# Fitting a minibinder to a mycobacterial epoxide hydrolase domain

This site posed a problem of mixed chemistry: aromatic and aliphatic side chains lay among charged groups and strand backbone, so a binder had to cover greasy surface without leaving polar groups unpaired. The target was a limonene-1,2-epoxide hydrolase domain-containing protein from Mycobacteriaceae, and the binder was an 89-residue miniprotein.

Target sequence: MKPIEGIDGIRAIFRAFLDAFSYAKLDVVTLAAEPGLVLAERIDYFTMNDGRKVELPVTGVFVVKNGEITRFTDYFDLADFERQSGFKL

Starting binder: MKEPFDLKEVLKNLKSGSSPASLLLITFLFSAITLYLAENGEIKPGQSYVINIEKLKEGAEDLIEKFDKSEDGKISLDDAKDFGKKIIE

All structures and effects on binding were computed, not measured. Each mutant was made from, and compared with, the best design so far, called the parent. Residues belong to the binder unless identified as the target's.

## The charged helical flank and the aromatic centre

The predicted outcome for aspartate in place of Glu61, relative to the starting design, was a gain. In helix 3, glutamate had formed salt bridges with target Arg11 and Arg15, whereas aspartate kept only the one to target Arg15. A shorter acid may have cost less to hold still, though the contacts alone did not explain the gain. This mutant became the parent.

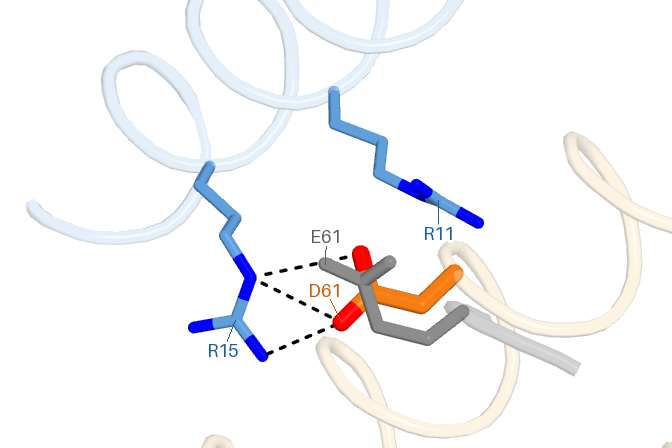
Aspartate in place of Glu61 beside target Arg11 and Arg15, with the old side chain gray, the new one orange and target residues blue. Here and below, any dashes link polar atoms that lie close in one sampled model; the text goes by what most predictions agree on, which may be fewer bonds.

Applied to the parent, isoleucine in place of Phe5 and serine in place of Thr27 disfavored modelled binding. In strand 1, Ile5 moved its backbone pairing from target Phe72 to target Thr73 and Asp74. In helix 2, Ser27 hydrogen-bonded to target Asp74 but gave up threonine's contact with target Phe76 and its backbone bond to target Arg42. Either rearrangement could have been responsible.

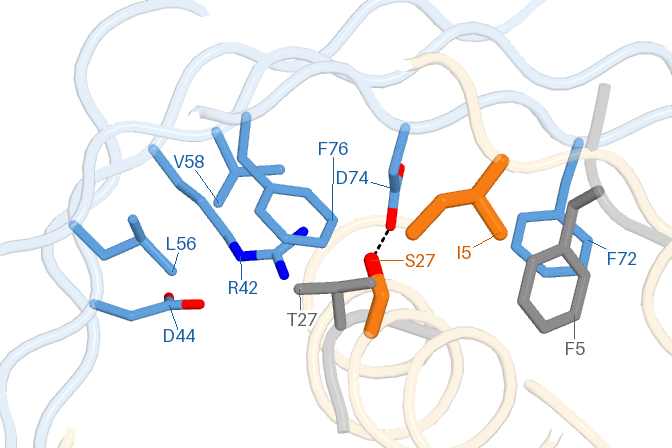
Serine in place of Thr27 and isoleucine in place of Phe5, with target Arg42, Phe72, Asp74 and Phe76.

Introducing glutamate in place of Ile26, methionine in place of Ile53, alanine in place of Glu54 and leucine in place of Lys57 was predicted to make binding far weaker. No reliable bound arrangement emerged. Ile26 had nestled among target Phe14, Phe17, Leu18 and Phe46, and Lys57 had paired with target Asp19. Burying a carboxylate was a plausible cause, but the edits were not separated.

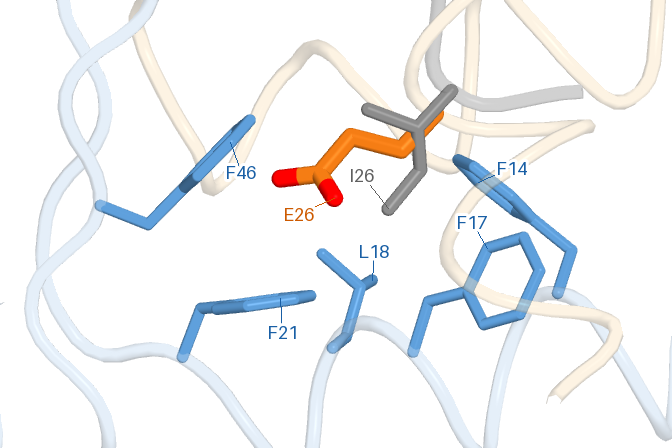
Glutamate in place of Ile26, with target Phe14, Phe17, Leu18 and Phe46.

With histidine in place of Leu14, computed affinity declined relative to the parent. This helix 1 leucine had rested against target Ile10, Ile13 and Phe14, while histidine met target Ile4 and Ile10. A polar ring was probably a poorer match for that hydrocarbon surface.

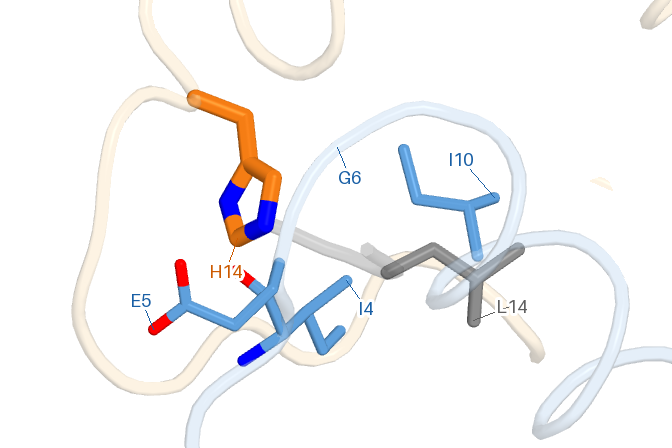
Histidine in place of Leu14 near target Ile4 and Ile10, with the old binder laid onto the new pose.

## The strand pairings and the hydrophobic surfaces between them

The calculation placed a mutant with tyrosine in place of Glu3, glutamate in place of Pro45, lysine in place of Gln47 and glycine in place of Ala60 above the parent. Where the old residues had only grazed the target, Tyr3 and Lys47 paired backbone to backbone with target Phe76 and Val28 respectively. Glu45, in a loop, lay against target Val29 and Thr30 and hydrogen-bonded to the backbone of target Leu31. Gly60 largely lost alanine's contact with target Phe14. The added hydrogen bonds may have outweighed that loss, and all four edits were carried forward.

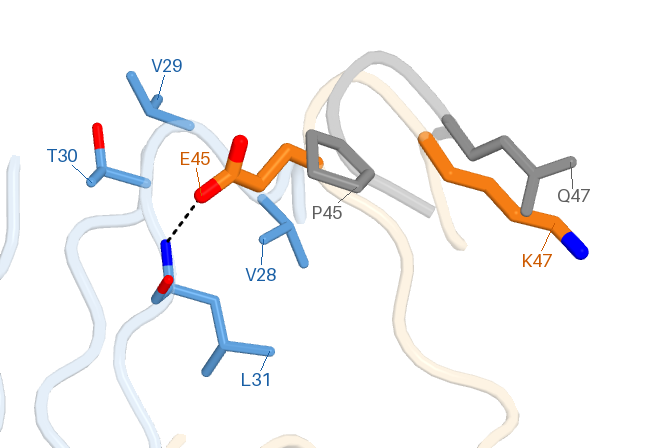
Glutamate in place of Pro45 and lysine in place of Gln47, along target Val28 to Leu31.

For threonine in place of Leu14 with methionine in place of Ile64, the predicted result was a loss. Thr14 still touched target Ile10, and Met64, in helix 3, added target Phe14 to isoleucine's contacts. Nearby, however, Asp61 lost a backbone hydrogen bond to target Arg11. That disturbance, or polarity at position 14, may have cancelled the extra reach.

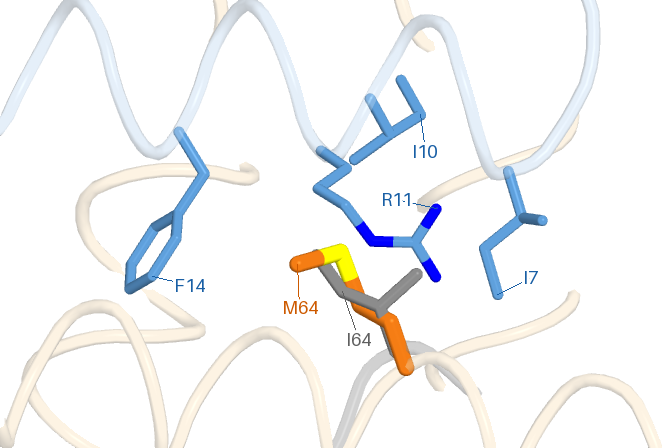
Methionine in place of Ile64, with target Ile7, Ile10, Arg11 and Phe14.

Proline in place of Leu24, together with serine in place of Glu45, worked against predicted binding. Pro24 still met target Phe76, but proline lacks an amide hydrogen and can strain a helix. Ser45 made only glancing contact and lost the bond to target Leu31, presumably because it was too short.

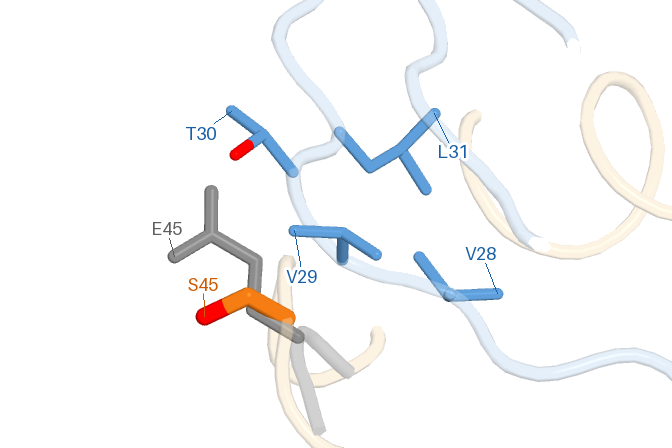
Serine in place of Glu45, beside target Val28 to Leu31.

## Helix 2 and the target's phenylalanines

Phenylalanine in place of Ile26 and tyrosine in place of Gly46 were computed to weaken binding. Phe26 remained in the aromatic cluster but exchanged target Phe14 for target Phe21. In strand 2, Tyr46 reached target Asp27 and Val29 while losing glycine's backbone bond to target Val28, and neighbouring Glu45 lost its bond to target Leu31. Added bulk may have spoiled the fit at either location.

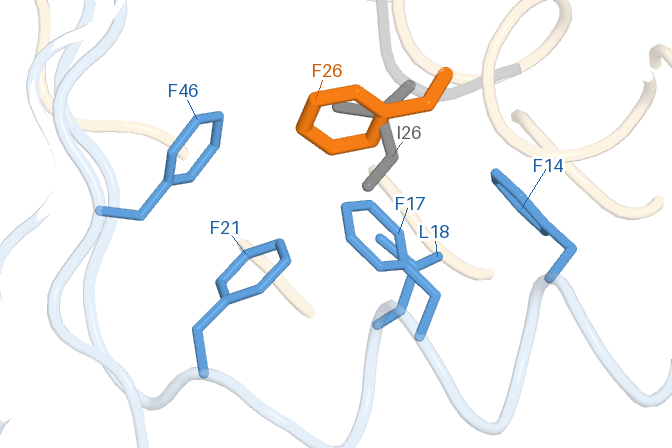
Phenylalanine in place of Ile26, among target Phe14, Phe17, Leu18, Phe21 and Phe46.

With leucine in place of Phe28 and valine in place of Ser31, modelled affinity fell far below the parent's. The binder shifted, and Leu28 met target Phe46, whereas phenylalanine had met target Phe72. Ser31 had hydrogen-bonded to target Arg42 and Asp74 while fitting against target Phe62 and Phe72, but valine found no lasting partner. Removing a hydroxyl from between charged groups was likely costly, although its effect was not isolated.

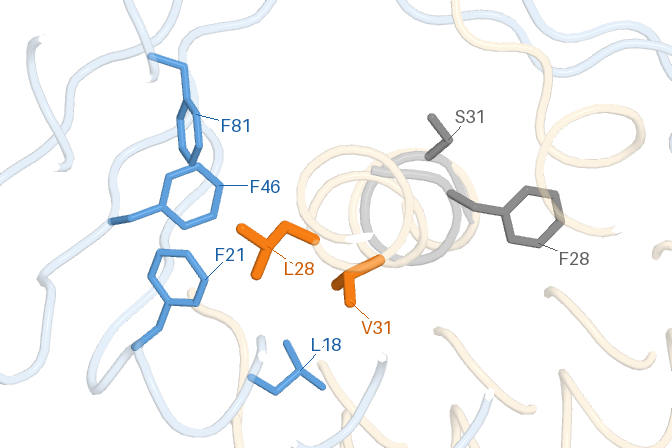
Leucine in place of Phe28 and valine in place of Ser31, with target Leu18, Phe21, Phe46 and Phe81 and the old binder laid onto the new pose.

The prediction put phenylalanine in place of Thr27, combined with isoleucine in place of Ala38, below the parent. Phe27 kept threonine's contacts and added target Phe46, Leu56 and Phe81, while Ile38 newly engaged target Leu31 and Val38. Yet Ser22 and Ile26 parted from target Phe17, and Leu23 from target Phe76. The larger residues seemed to gain contact at the expense of the rest of the helix.

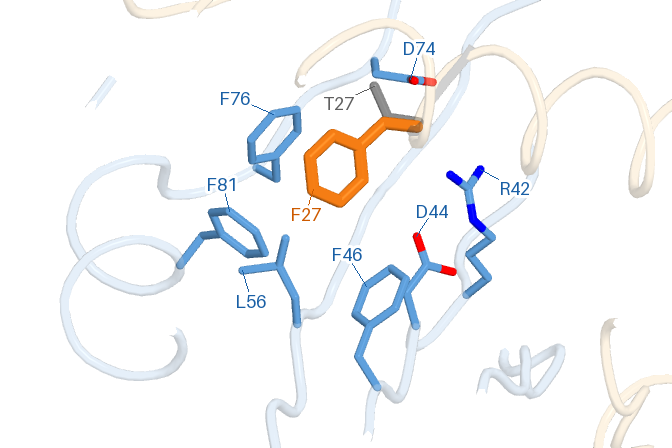
Phenylalanine in place of Thr27, with target Arg42, Phe46, Leu56, Phe76 and Phe81.

## Strand 2 and its neighbours

The computed outcome for tyrosine in place of Asp6, asparagine in place of Ile51, aspartate in place of Glu65 and tyrosine in place of Ile75 was a large loss. Asn51 retained the backbone bond to target Ala24 but lost isoleucine's packing against target Ala24, Lys25 and Leu26. Asp65 kept the salt bridge to target Arg11 but left target Ile7. Position 6 remained marginal, and Tyr75 added target Phe72. Reduced nonpolar contact was a reasonable explanation, without singling out an edit.

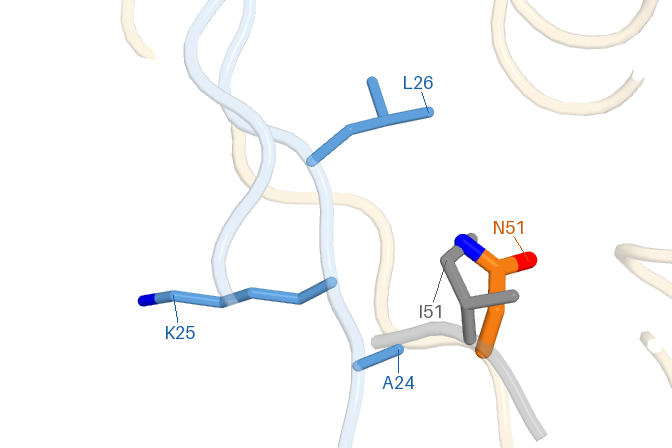
Asparagine in place of Ile51, beside target Ala24, Lys25 and Leu26.

On its own, valine in place of Ile53 disfavored predicted binding. This helix 3 position switched from target Phe21 to target Tyr23, and Lys57 drew away from target Arg15. Isoleucine's additional carbon may have filled the space better.

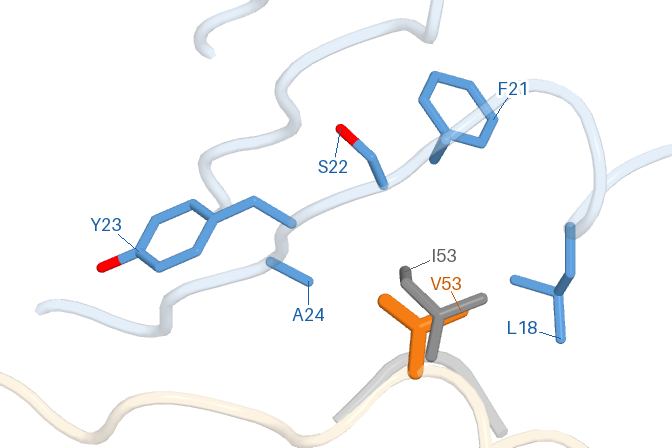
Valine in place of Ile53, with target Phe21, Ser22 and Tyr23.

Alanine in place of Lys44 and lysine in place of Val50 were predicted to make binding tighter. Ala44 settled against target Val28, which lysine had scarcely reached, and Lys50 preserved valine's contact with target Tyr23. Ile43 lost contacts, but Thr34 now met target Ala40, and Ala38 met target Leu31 and Val38. The loop and the end of helix 2 may have seated more closely, and both edits were kept.

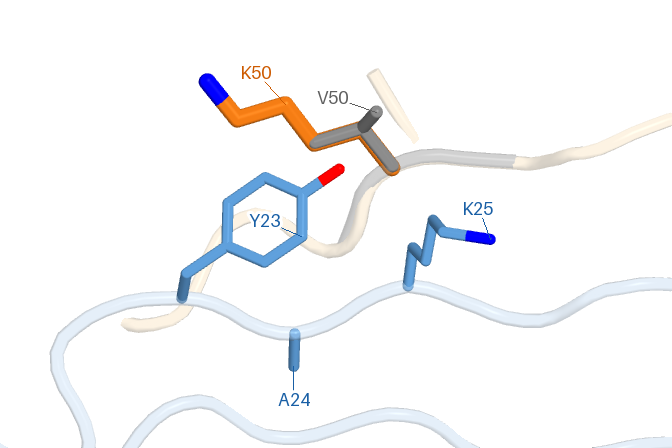
Lysine in place of Val50, with target Tyr23, Ala24 and Lys25.

## The central helix and its polar surroundings

With glutamine in place of Phe30 and serine in place of Asp61, computed affinity dropped sharply. Phe30 had spanned target Leu26, Asp44 and Phe46, and glutamine touched only the last. Ser61 replaced the salt bridge to target Arg15 with a hydrogen bond and lost the contacts that aspartate made with target Arg11 in this parent. Both lost aromatic surface and lost charge could have contributed.

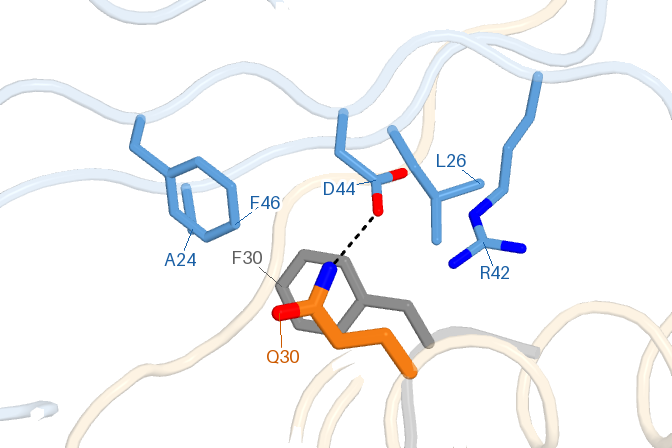
Glutamine in place of Phe30, with target Leu26, Asp44 and Phe46.

Modelling placed valine in place of Leu14, paired with lysine in place of Pro20, ahead of the parent. Val14 stayed nonpolar but only brushed target Ile10. At the start of helix 2, Lys20 kept proline's contact with target Leu89 and added target Leu78, while Ser22 regained target Phe14. Lysine's long aliphatic stem may have supplied useful packing, but the credit belonged to the pair, which entered the parent.

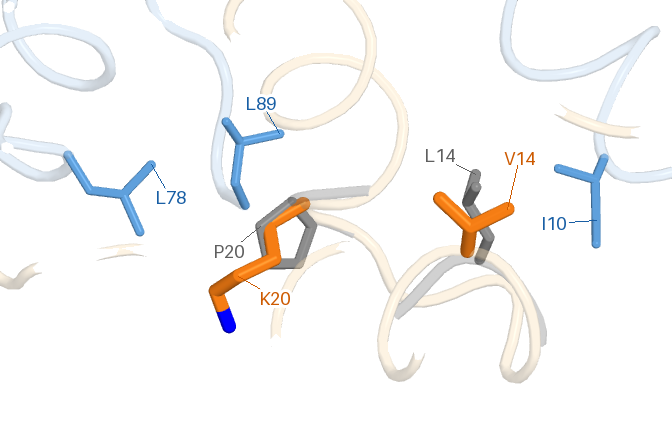
Lysine in place of Pro20 and valine in place of Leu14, with target Ile10, Leu78 and Leu89.

For tryptophan in place of Leu24 with glutamate in place of Ser48, the prediction was a heavy loss. Despite its size, Trp24 lost most of leucine's contact with target Phe76, and Pro4 and Phe5 lost contacts along the same target strand. Glu48 gained a salt bridge to target Lys25 but brought negative charge beside target Asp27, serine's former hydrogen-bond partner. Crowding and repulsion were both plausible causes.

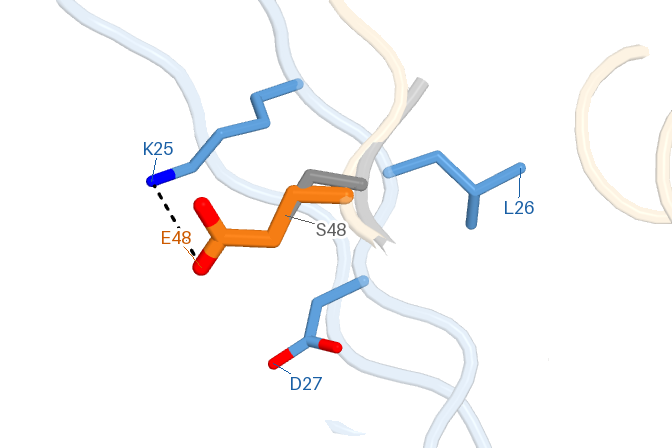
Glutamate in place of Ser48, beside target Lys25, Leu26 and Asp27.

Applied to the parent, phenylalanine in place of Leu25 and glutamate in place of Lys47 disfavored modelled binding. Phe25 still lay against target Phe14, and Glu47 kept the backbone bond to target Val28. Elsewhere, Ser19 left target Leu89 and Glu65 left target Ile7, but the contacts offered no clear explanation.

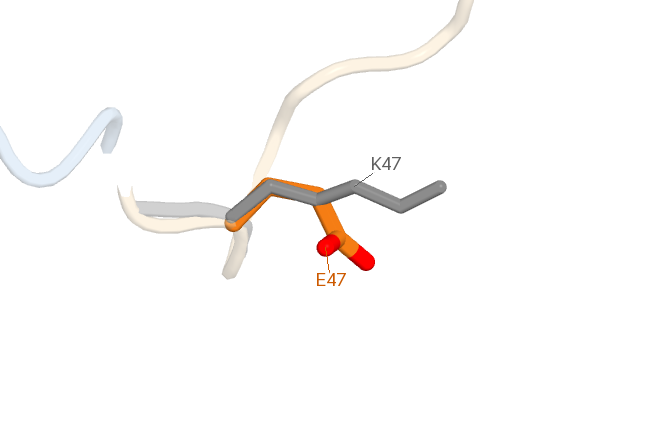
Glutamate in place of Lys47, with no target residue close enough to be drawn.

## The whole interface

The best design carried Tyr3, Val14, Lys20, Ala44, Glu45, Lys47, Lys50, Gly60 and Asp61, and was predicted to bind far better than the start, with a confidently modelled interface.

Its sequence was: MKYPFDLKEVLKNVKSGSSKASLLLITFLFSAITLYLAENGEIAEGKSYKINIEKLKEGGDDLIEKFDKSEDGKISLDDAKDFGKKIIE

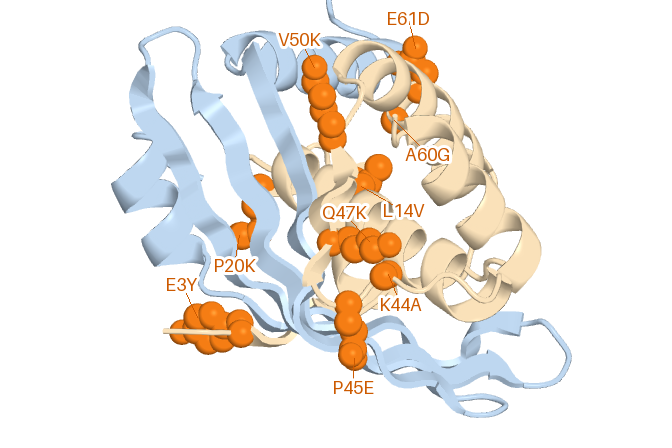
The final complex, with the target pale blue, the binder pale orange and side chains that differ from the start as orange spheres.

Because most edits came in groups, the preferences at individual positions remained largely inferences. The predictions favored an interface carried by helix 2, with Leu23, Leu24, Ile26, Phe28 and Phe30 against the target's phenylalanines, and small hydroxyl-bearing Thr27 and Ser31 near target Arg42 and Asp74. Around it, they favored backbone pairing through both strands, glycine at 46, glutamate at 45, isoleucines at 51 and 53, an aliphatic residue at 14 and a short acid at 61 facing target Arg15. Lysine was accommodated at 20, 47 and 50. They disfavored mutants that put charge or polarity into hydrophobic contacts, enlarged the central residues of helix 2, introduced proline at 24, removed the hydroxyl at 31 or set an acid beside target Asp27.